Student: What surface does this nanobody cover? Its target is a bacterial regulatory protein, or possibly one domain of it.

Target: MAAVTTEVLNIGFGNVVLRPRIVAILSARSSKDSKAVFSEPMKRLRDDAREAGRLVDATCGRRTQTLIVTDSGHVILSAIQSSTLAQRLGGSDEIRERT

Starting nanobody: QVQLVESGGGSVQAGGSLRLSCAASGNIRSILTAGWFRQAPGKEREGVAALQLLTLKPYYADSVKGRFTVSLDNAKNTVYLQMNSLKPEDTALYYCAAAGPLVSSLEQMSKSELYWGQGTQVTVSA

Predicted starting complex, target first:
């Protein structure tokens, strides 16, 4: 039985997310004056999810690089860059150039 | 609502293996945690394993760690409990259970409102 190996996305530190439940992979960072900063829209998305009790922090204390939105309305924080997660999905052609 | 149907129970000698299945139907997208409980005669029902259905993070009772593995086949809406190195003390009626919320421990799952299956008997002879 090939239980779940091809159905998951590795999001760092031994954590995974079930691929069919992913709605969006969003970069937490945007450029401002040549610096990558946590964008205000993404901060609001994170904070709204936290207040609703739907935030999952999988960063293990490292910088948040990606917000993963699920079809249940959860937001999962990862320290893996969104471009790297896109490549792991095996569909980089489908997600490239998101910024 | 949600219906849970267990299968795969039976009798096995100590040291043997069994795999339990829990097939879910109905409003299954509302369930974010599934797990297994067991009850031996004369004892209270206890949590065995749980699985977060978004992240596949598993939780196990200390008595079964390293011997039991919980997993999901999302295409079949089925959660499994692979039970290896079975001992006579694993003899019990095993129940599949499901919770709406995403829980992070067996204790939290035990305190949640749960959907329950009918149970499947596992008997381990010495």
């Amino acid at each position: 039985m090939a239980a779940v190996t091809t159905e998951v996305l590795n999001i760092g530190f031994g954590n995974v997310v079930l691929r069919p439940r992913i709605v969006a992979i969003l970069s937490a960072r945007s450029s401002k004056d040549s610096k990558a900063v946590f964008s205000e829209p993404m901060k609001r998305l994170r904070d709204d999810a936290r207040e609703a009790g739907r935030l999952v922090d999988a960063t293990c204390g490292r910088r948040t690089q990606t917000l993963i939105v699920t079809d249940s309305g959860h937001v999962i924080l990862s320290a893996i860059q969104s471009s790297t997660l896109a490549q792991r999905l095996g569909g980089s052609d489908e997600i490239r150039e998101r910024t | 609502q949600v219906q849970l149907v267990e299968s795969g129970g039976g009798s096995v000698q100590a040291g043997g293996s069994l795999r339990l299945s829990c097939a879910a139907s109905g409003n299954i997208r509302s369930i974010l945690t599934a797990g297994w409980f067991r009850q031996a005669p004369g004892k209270e029902r206890e949590g065995v394993a749980a699985l977060q259905l978004l992240t596949l993070k598993p939780y196990y009772a200390d008595s079964v760690k390293g011997r039991f593995t919980v997993s999901l086949d999302n295409a079949k809406n089925t959660v499994y409990l692979q039970m290896n190195s079975l001992k006579p003390e694993d003899t019990a009626l095993y129940y599949c259970a499901a919770a709406g919320p995403l829980v992070s421990s067996l204790e939290q799952m035990s305190k949640s409102e749960l959907y329950w299956g009918q149970g499947t008997q596992v008997t381990v002879s010495a």

Tutor: It covers strand residues of the target, including Val16, Leu18, Thr70 and His74, along with Arg21 in a helix and Asp71 and Ser72 in a loop. The binder reaches them mainly through CDR1 and CDR2. Numbering is sequential along each chain, with no antibody scheme. Every structure and effect we discuss is a prediction, and none rests on binding measurements. Each variant is compared with its parent, the best design up to that point.

Student: What happens with binder Leu32 to Tyr, in CDR1?

Tutor: Predicted affinity is far lower. Leu32 rests against the target's Ser72, whereas the tyrosine variant has no reliable placement on the target. A large, rigid ring may fit poorly beside that loop.

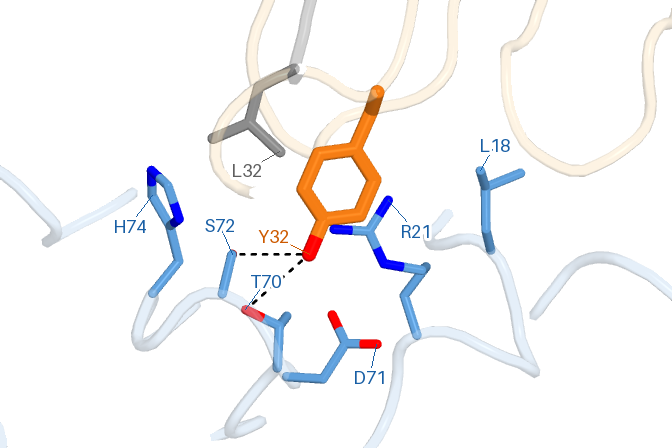
Leu32 to Tyr near target Arg21, Ser72 and His74, with the old side chain gray, the new one orange and target residues blue. The close-ups each come from a single predicted structure, whose polar contacts are dashed; the text counts only contacts that most of the models share.

Student: And Leu32 to Asn together with Leu53 to Val, in CDR2?

Tutor: The pair underperforms badly in silico. Leu32 lies on the target's Ser72, and Leu53 only grazes its Leu18 and Arg21. With one made polar and the other shortened, the binding mode becomes uncertain. We cannot tell which change is responsible.

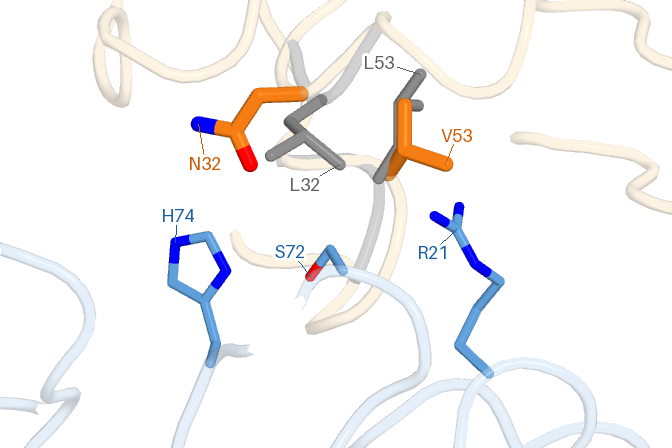
Leu32 to Asn and Leu53 to Val, overlaid on the parent's pose near target Arg21, Ser72 and His74.

Student: What about Thr55 to Ile with Leu56 to Phe, both in CDR2?

Tutor: That is a large predicted loss. In the parent, Thr55 brushes the target's Val16 and Ile76, while Leu56 sits against its Val16 and Leu18. Both replacements are hydrophobic, like that surface, yet no dependable complex emerges. Shape may be the difficulty.

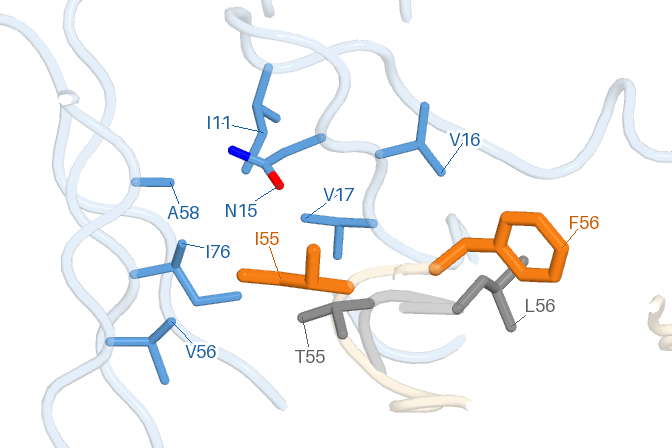
Thr55 to Ile and Leu56 to Phe near target Asn15, Val16 and Ile76.

Student: And Leu56 to Phe alone?

Tutor: It is expected to be a much weaker binder, again without a settled position. The flat ring probably cannot reproduce leucine's fit on the target's Val16 and Leu18. This change is enough to account for the previous result, so Ile55 remains unjudged.

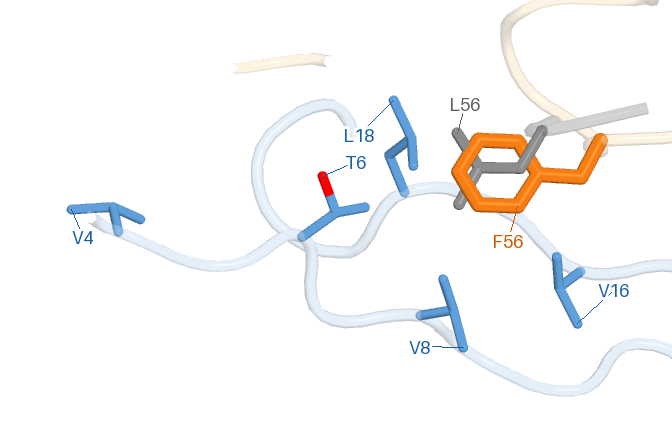
Leu56 to Phe near target Val8, Val16 and Leu18.

Student: How does Leu54 to Pro fare, in the same loop?

Tutor: Predicted affinity falls sharply. Leu54 forms a backbone-to-backbone hydrogen bond with the target's Leu18, and its side chain nestles against target Arg21, Thr70 and His74. The variant cannot be placed with confidence. Proline lacks a backbone NH, constrains the loop and has a shorter reach, so it could disturb both kinds of contact.

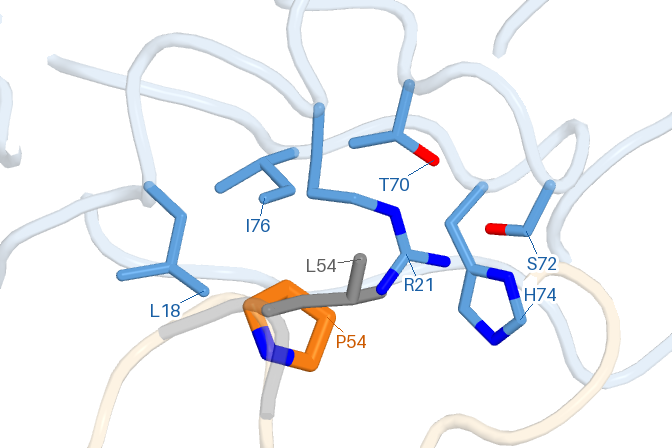
Leu54 to Pro near target Leu18, Arg21, Thr70 and His74.

Student: What about Leu54 to Glu?

Tutor: This also underperforms by a wide margin in silico, with no trustworthy pose. Glutamate could keep the backbone bond and might seem a good partner for the target's Arg21. But it puts a charge where leucine packs, and shielding that charge from water is probably costly.

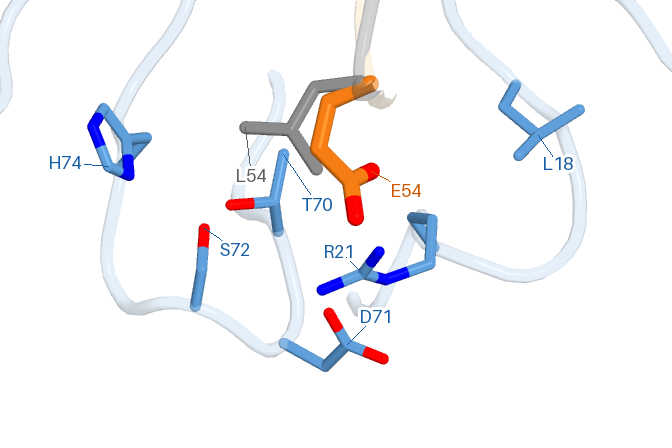
Leu54 to Glu, overlaid on the parent's pose near target Leu18, Arg21 and His74.

Student: And Thr55 to Glu?

Tutor: The predicted loss is large. Threonine's light contact with the target's Val16 and Ile76 gives way to an uncertain pose. Those nonpolar side chains offer a carboxylate nothing to pair with, which may explain it.

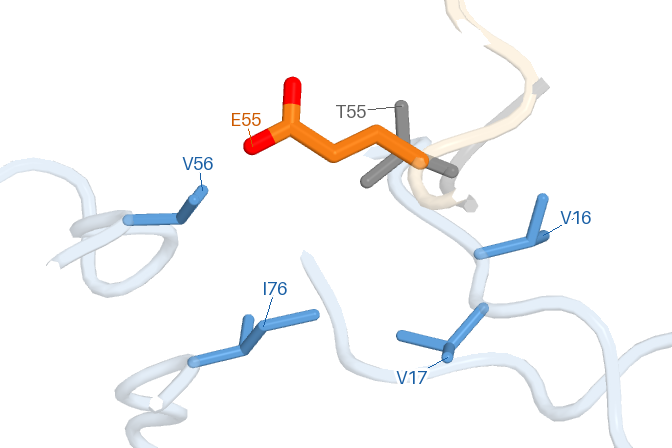
Thr55 to Glu, overlaid on the parent's pose near target Val16, Val56 and Ile76.

Student: What comes of Leu32 to Lys plus Leu102 to Glu, in CDR3?

Tutor: A far weaker binder is expected. Leu32 meets the target's Ser72, and Leu102 just reaches its Val56 and His74. With both made charged, no clear docking arrangement remains. Losing nonpolar contact is a plausible cause, though the two effects cannot be separated.

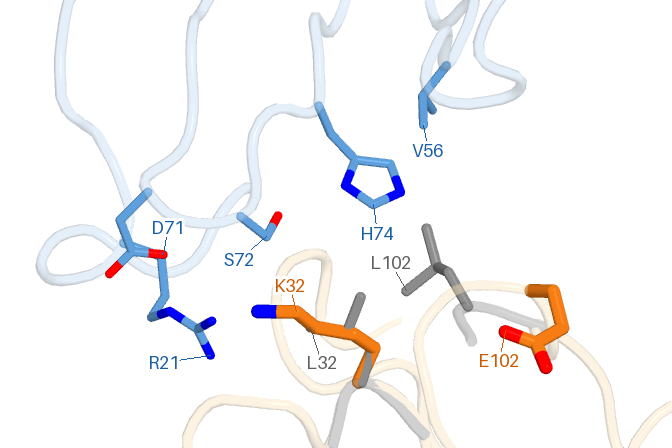
Leu32 to Lys and Leu102 to Glu, overlaid on the parent's pose near target Val56, Ser72 and His74.

Student: And Leu32 to Ile with Leu54 to Tyr?

Tutor: Predicted affinity is much lower, and the variant's position is unresolved. Isoleucine shifts the branch point beside the target's Ser72, while tyrosine adds bulk where Leu54 fits against target Arg21, Thr70 and His74. Crowding at 54 is plausible, but either change could contribute.

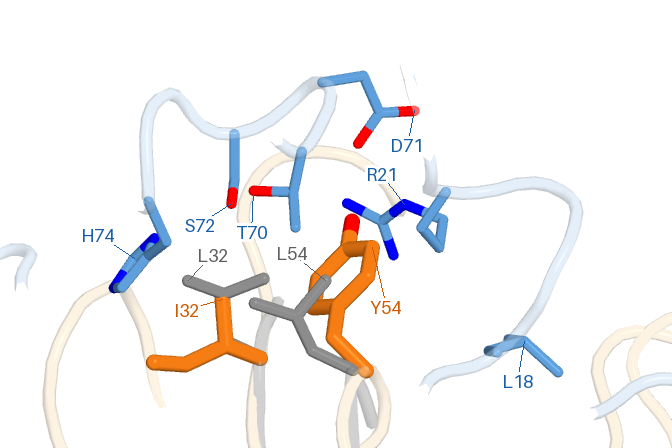
Leu32 to Ile and Leu54 to Tyr, overlaid on the parent's pose near target Arg21, Thr70, Ser72 and His74.

Student: What does Arg29 to Ile do, in CDR1?

Tutor: It brings a steep predicted loss. Arg29 forms a salt bridge with the target's Asp71, although it also lies near the like-charged target Arg21. Isoleucine removes both attraction and repulsion, and the pose becomes unreliable. Arginine's polar contacts seem to outweigh the repulsion.

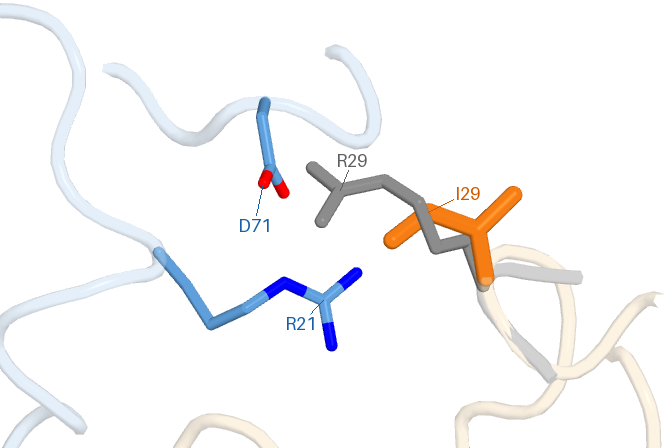
Arg29 to Ile, overlaid on the parent's pose near target Arg21 and Asp71.

Student: How about Thr55 to Met?

Tutor: This variant outperforms the parent in silico. Where threonine only skims the target's Val16 and Ile76, methionine packs against its Asn15, Val56 and Ile76. A longer, flexible, uncharged side chain seems to reach a largely nonpolar patch that threonine leaves underused. Met55 is carried forward in the new parent.

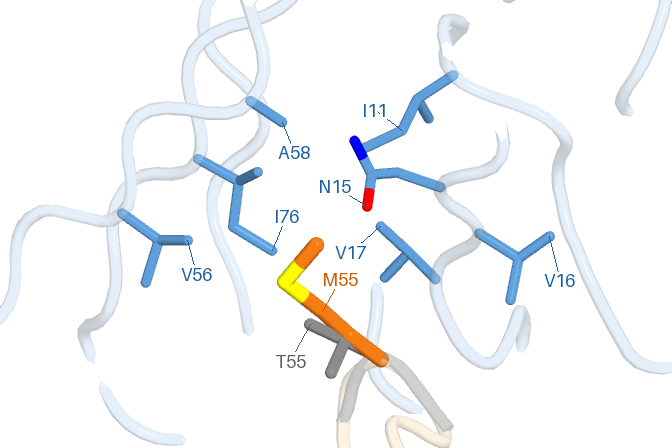
Thr55 to Met near target Asn15, Val56 and Ile76.

Student: And Leu54 to Asp, on that parent?

Tutor: Predicted affinity drops a long way, and no convincing pose is left. As with glutamate, an acid replaces the leucine lying against the target's Arg21, Thr70 and His74. Neither length of acid appears to make up for that packing.

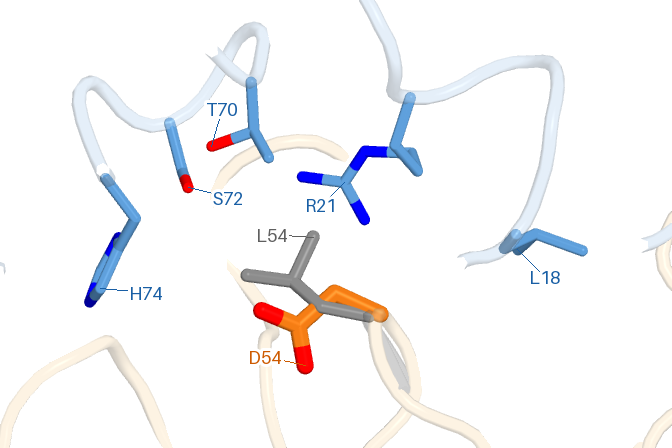
Leu54 to Asp, overlaid on the parent's pose near target Arg21, Thr70 and His74.

Student: What about Pro101 to Arg with Met109 to Phe, both in CDR3?

Tutor: Together they give a predicted gain, and both join the parent. Neither position touches the target consistently, before or after, so the contacts do not explain it. An effect on the loop's shape is possible, but neither change can be credited individually.

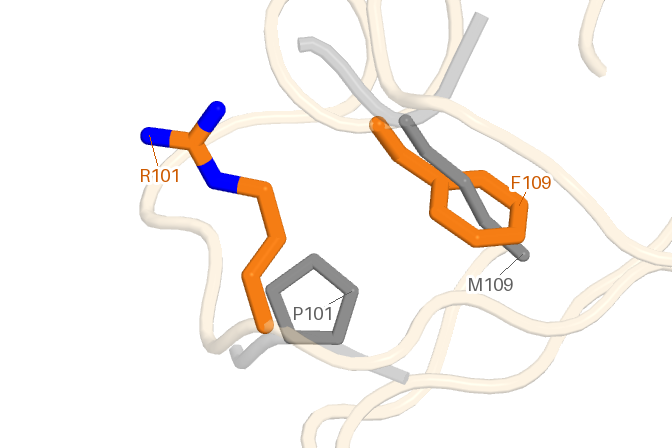
Pro101 to Arg and Met109 to Phe, with no target residue close enough to be drawn.

Student: How does Leu32 to Tyr behave in this background?

Tutor: It is again expected to be a much weaker binder. Here Leu32 lightly touches the target's Arg21, Ser72 and His74, and tyrosine does find a place against Ser72. That contact does not explain the loss, but tyrosine is now disfavored in two backgrounds.

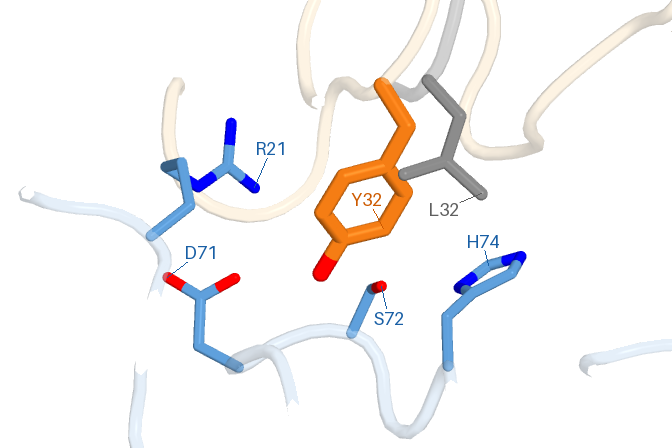
Leu32 to Tyr near target Arg21, Asp71, Ser72 and His74.

Student: And Leu32 to Asp with Met55 to Lys?

Tutor: They underperform heavily in silico, leaving the pose in doubt. Aspartate replaces leucine's light contacts around the target's Ser72. Lysine puts a charge where this parent's Met55 lies on target Asn15, Val16 and Ile76. Either could be unwelcome.

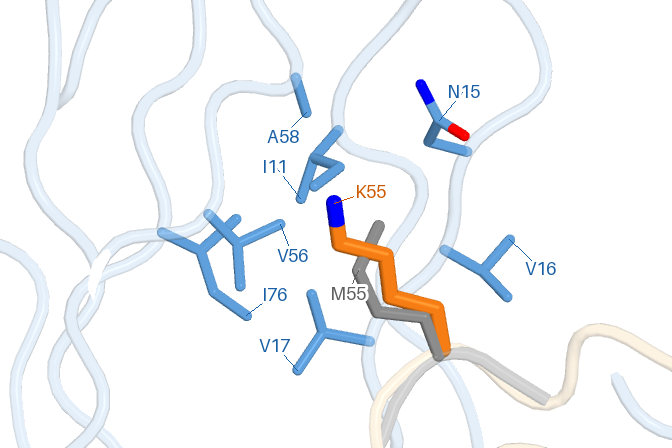
Met55 to Lys, from the variant that also has Leu32 to Asp, overlaid on the parent's pose near target Asn15, Val16 and Ile76.

Student: What if Met55 goes back to Thr?

Tutor: Predicted affinity is lower. Methionine's packing on the target's Asn15, Val16 and Ile76 shrinks to a glancing contact with Val16. This supports the inference that methionine's reach matters, even with the altered CDR3. The parent keeps Met55.

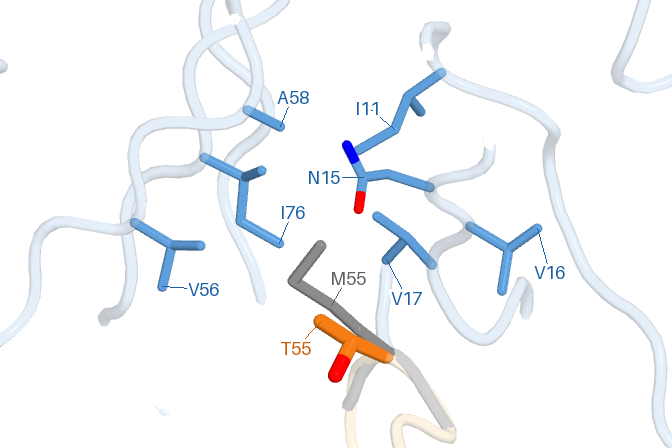
Met55 to Thr near target Asn15, Val16 and Ile76.

Student: And Leu102 to Phe?

Tutor: That is expected to be a stronger binder. In this parent, Leu102 packs against the target's His74, and phenylalanine keeps that contact while adding target Val56. The broader ring probably covers more of these strand residues. This variant becomes the parent.

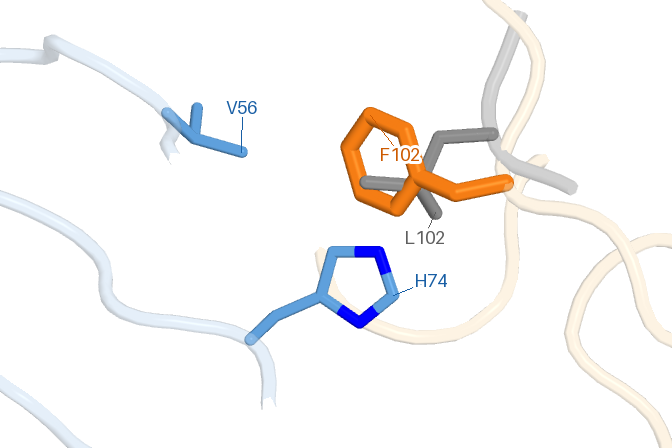
Leu102 to Phe near target Val56 and His74.

Student: What about Lys57 to Asn, in CDR2?

Tutor: Predicted affinity is essentially unchanged. Lys57 hydrogen-bonds to the target's Asn15, while the shorter asparagine makes no lasting contact. The bond seems to add little, perhaps because water can satisfy the same groups. The parent keeps Lys57.

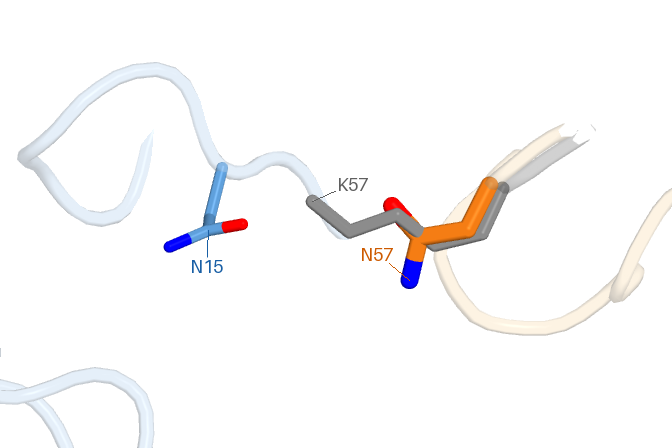
Lys57 to Asn near target Asn15.

Student: And Leu54 to Gln?

Tutor: It shows a large predicted loss, with no secure placement. Glutamine is neutral and could in principle retain the backbone bond to the target's Leu18, so charge alone cannot explain this position. Leucine's nonpolar, branched fit against target Arg21, Thr70 and His74 is the likelier requirement.

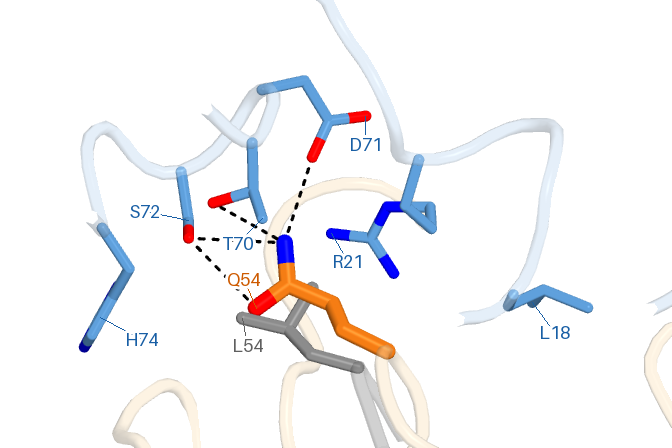
Leu54 to Gln near target Leu18, Arg21, Thr70 and His74.

Student: Which design comes out best overall?

Tutor: The one carrying Thr55 to Met, Pro101 to Arg, Met109 to Phe and Leu102 to Phe. It far outperforms the starting nanobody in silico, and its interface is modelled with confidence.

Final nanobody: QVQLVESGGGSVQAGGSLRLSCAASGNIRSILTAGWFRQAPGKEREGVAALQLLMLKPYYADSVKGRFTVSLDNAKNTVYLQMNSLKPEDTALYYCAAAGRFVSSLEQFSKSELYWGQGTQVTVSA

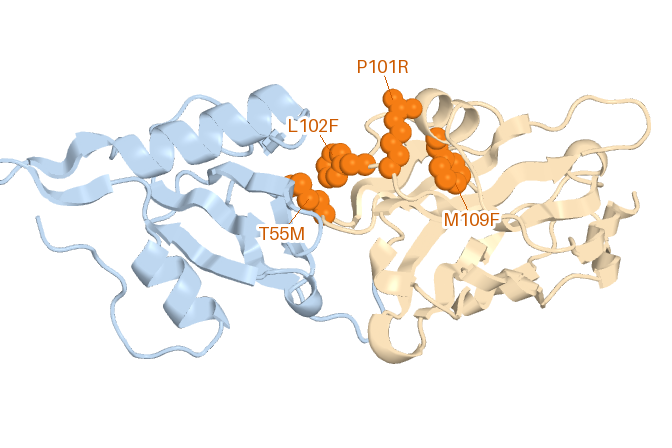
The whole final complex, with the target pale blue, the binder pale orange and side chains that differ from the start as orange spheres.

Student: So what does this target want from a binder?

Tutor: The predictions favor a closely fitted, nonpolar CDR2. Binder Leu54 is central, bonding to the backbone of target Leu18 and packing on Arg21, Thr70 and His74. Binder position 55 favors methionine's long, uncharged reach toward target Val56 and Ile76, while binder position 56 prefers leucine to phenylalanine. In CDR3, an aromatic ring at 102 suits target Val56 and His74. Binder Arg101 and Phe109 are favored as a pair, for unclear reasons.

In CDR1, the predictions favor keeping Leu32 beside target Ser72, and keeping Arg29. In the final model, binder Arg29 and Ile31 make hydrogen bonds involving backbone atoms to target Arg21. The framework takes part too, with binder Leu72 hydrogen-bonding to target Thr6 and binder Asn74 resting on target Leu18, though neither is varied here. Binder Lys57 looks replaceable.

On the binder, the predictions argue against proline or polar side chains at 54, glutamate at 55, isoleucine at 29, and the aromatic replacements at 32 and 56. They favor extra nonpolar bulk only where it reaches more of the target, as at 55 and 102.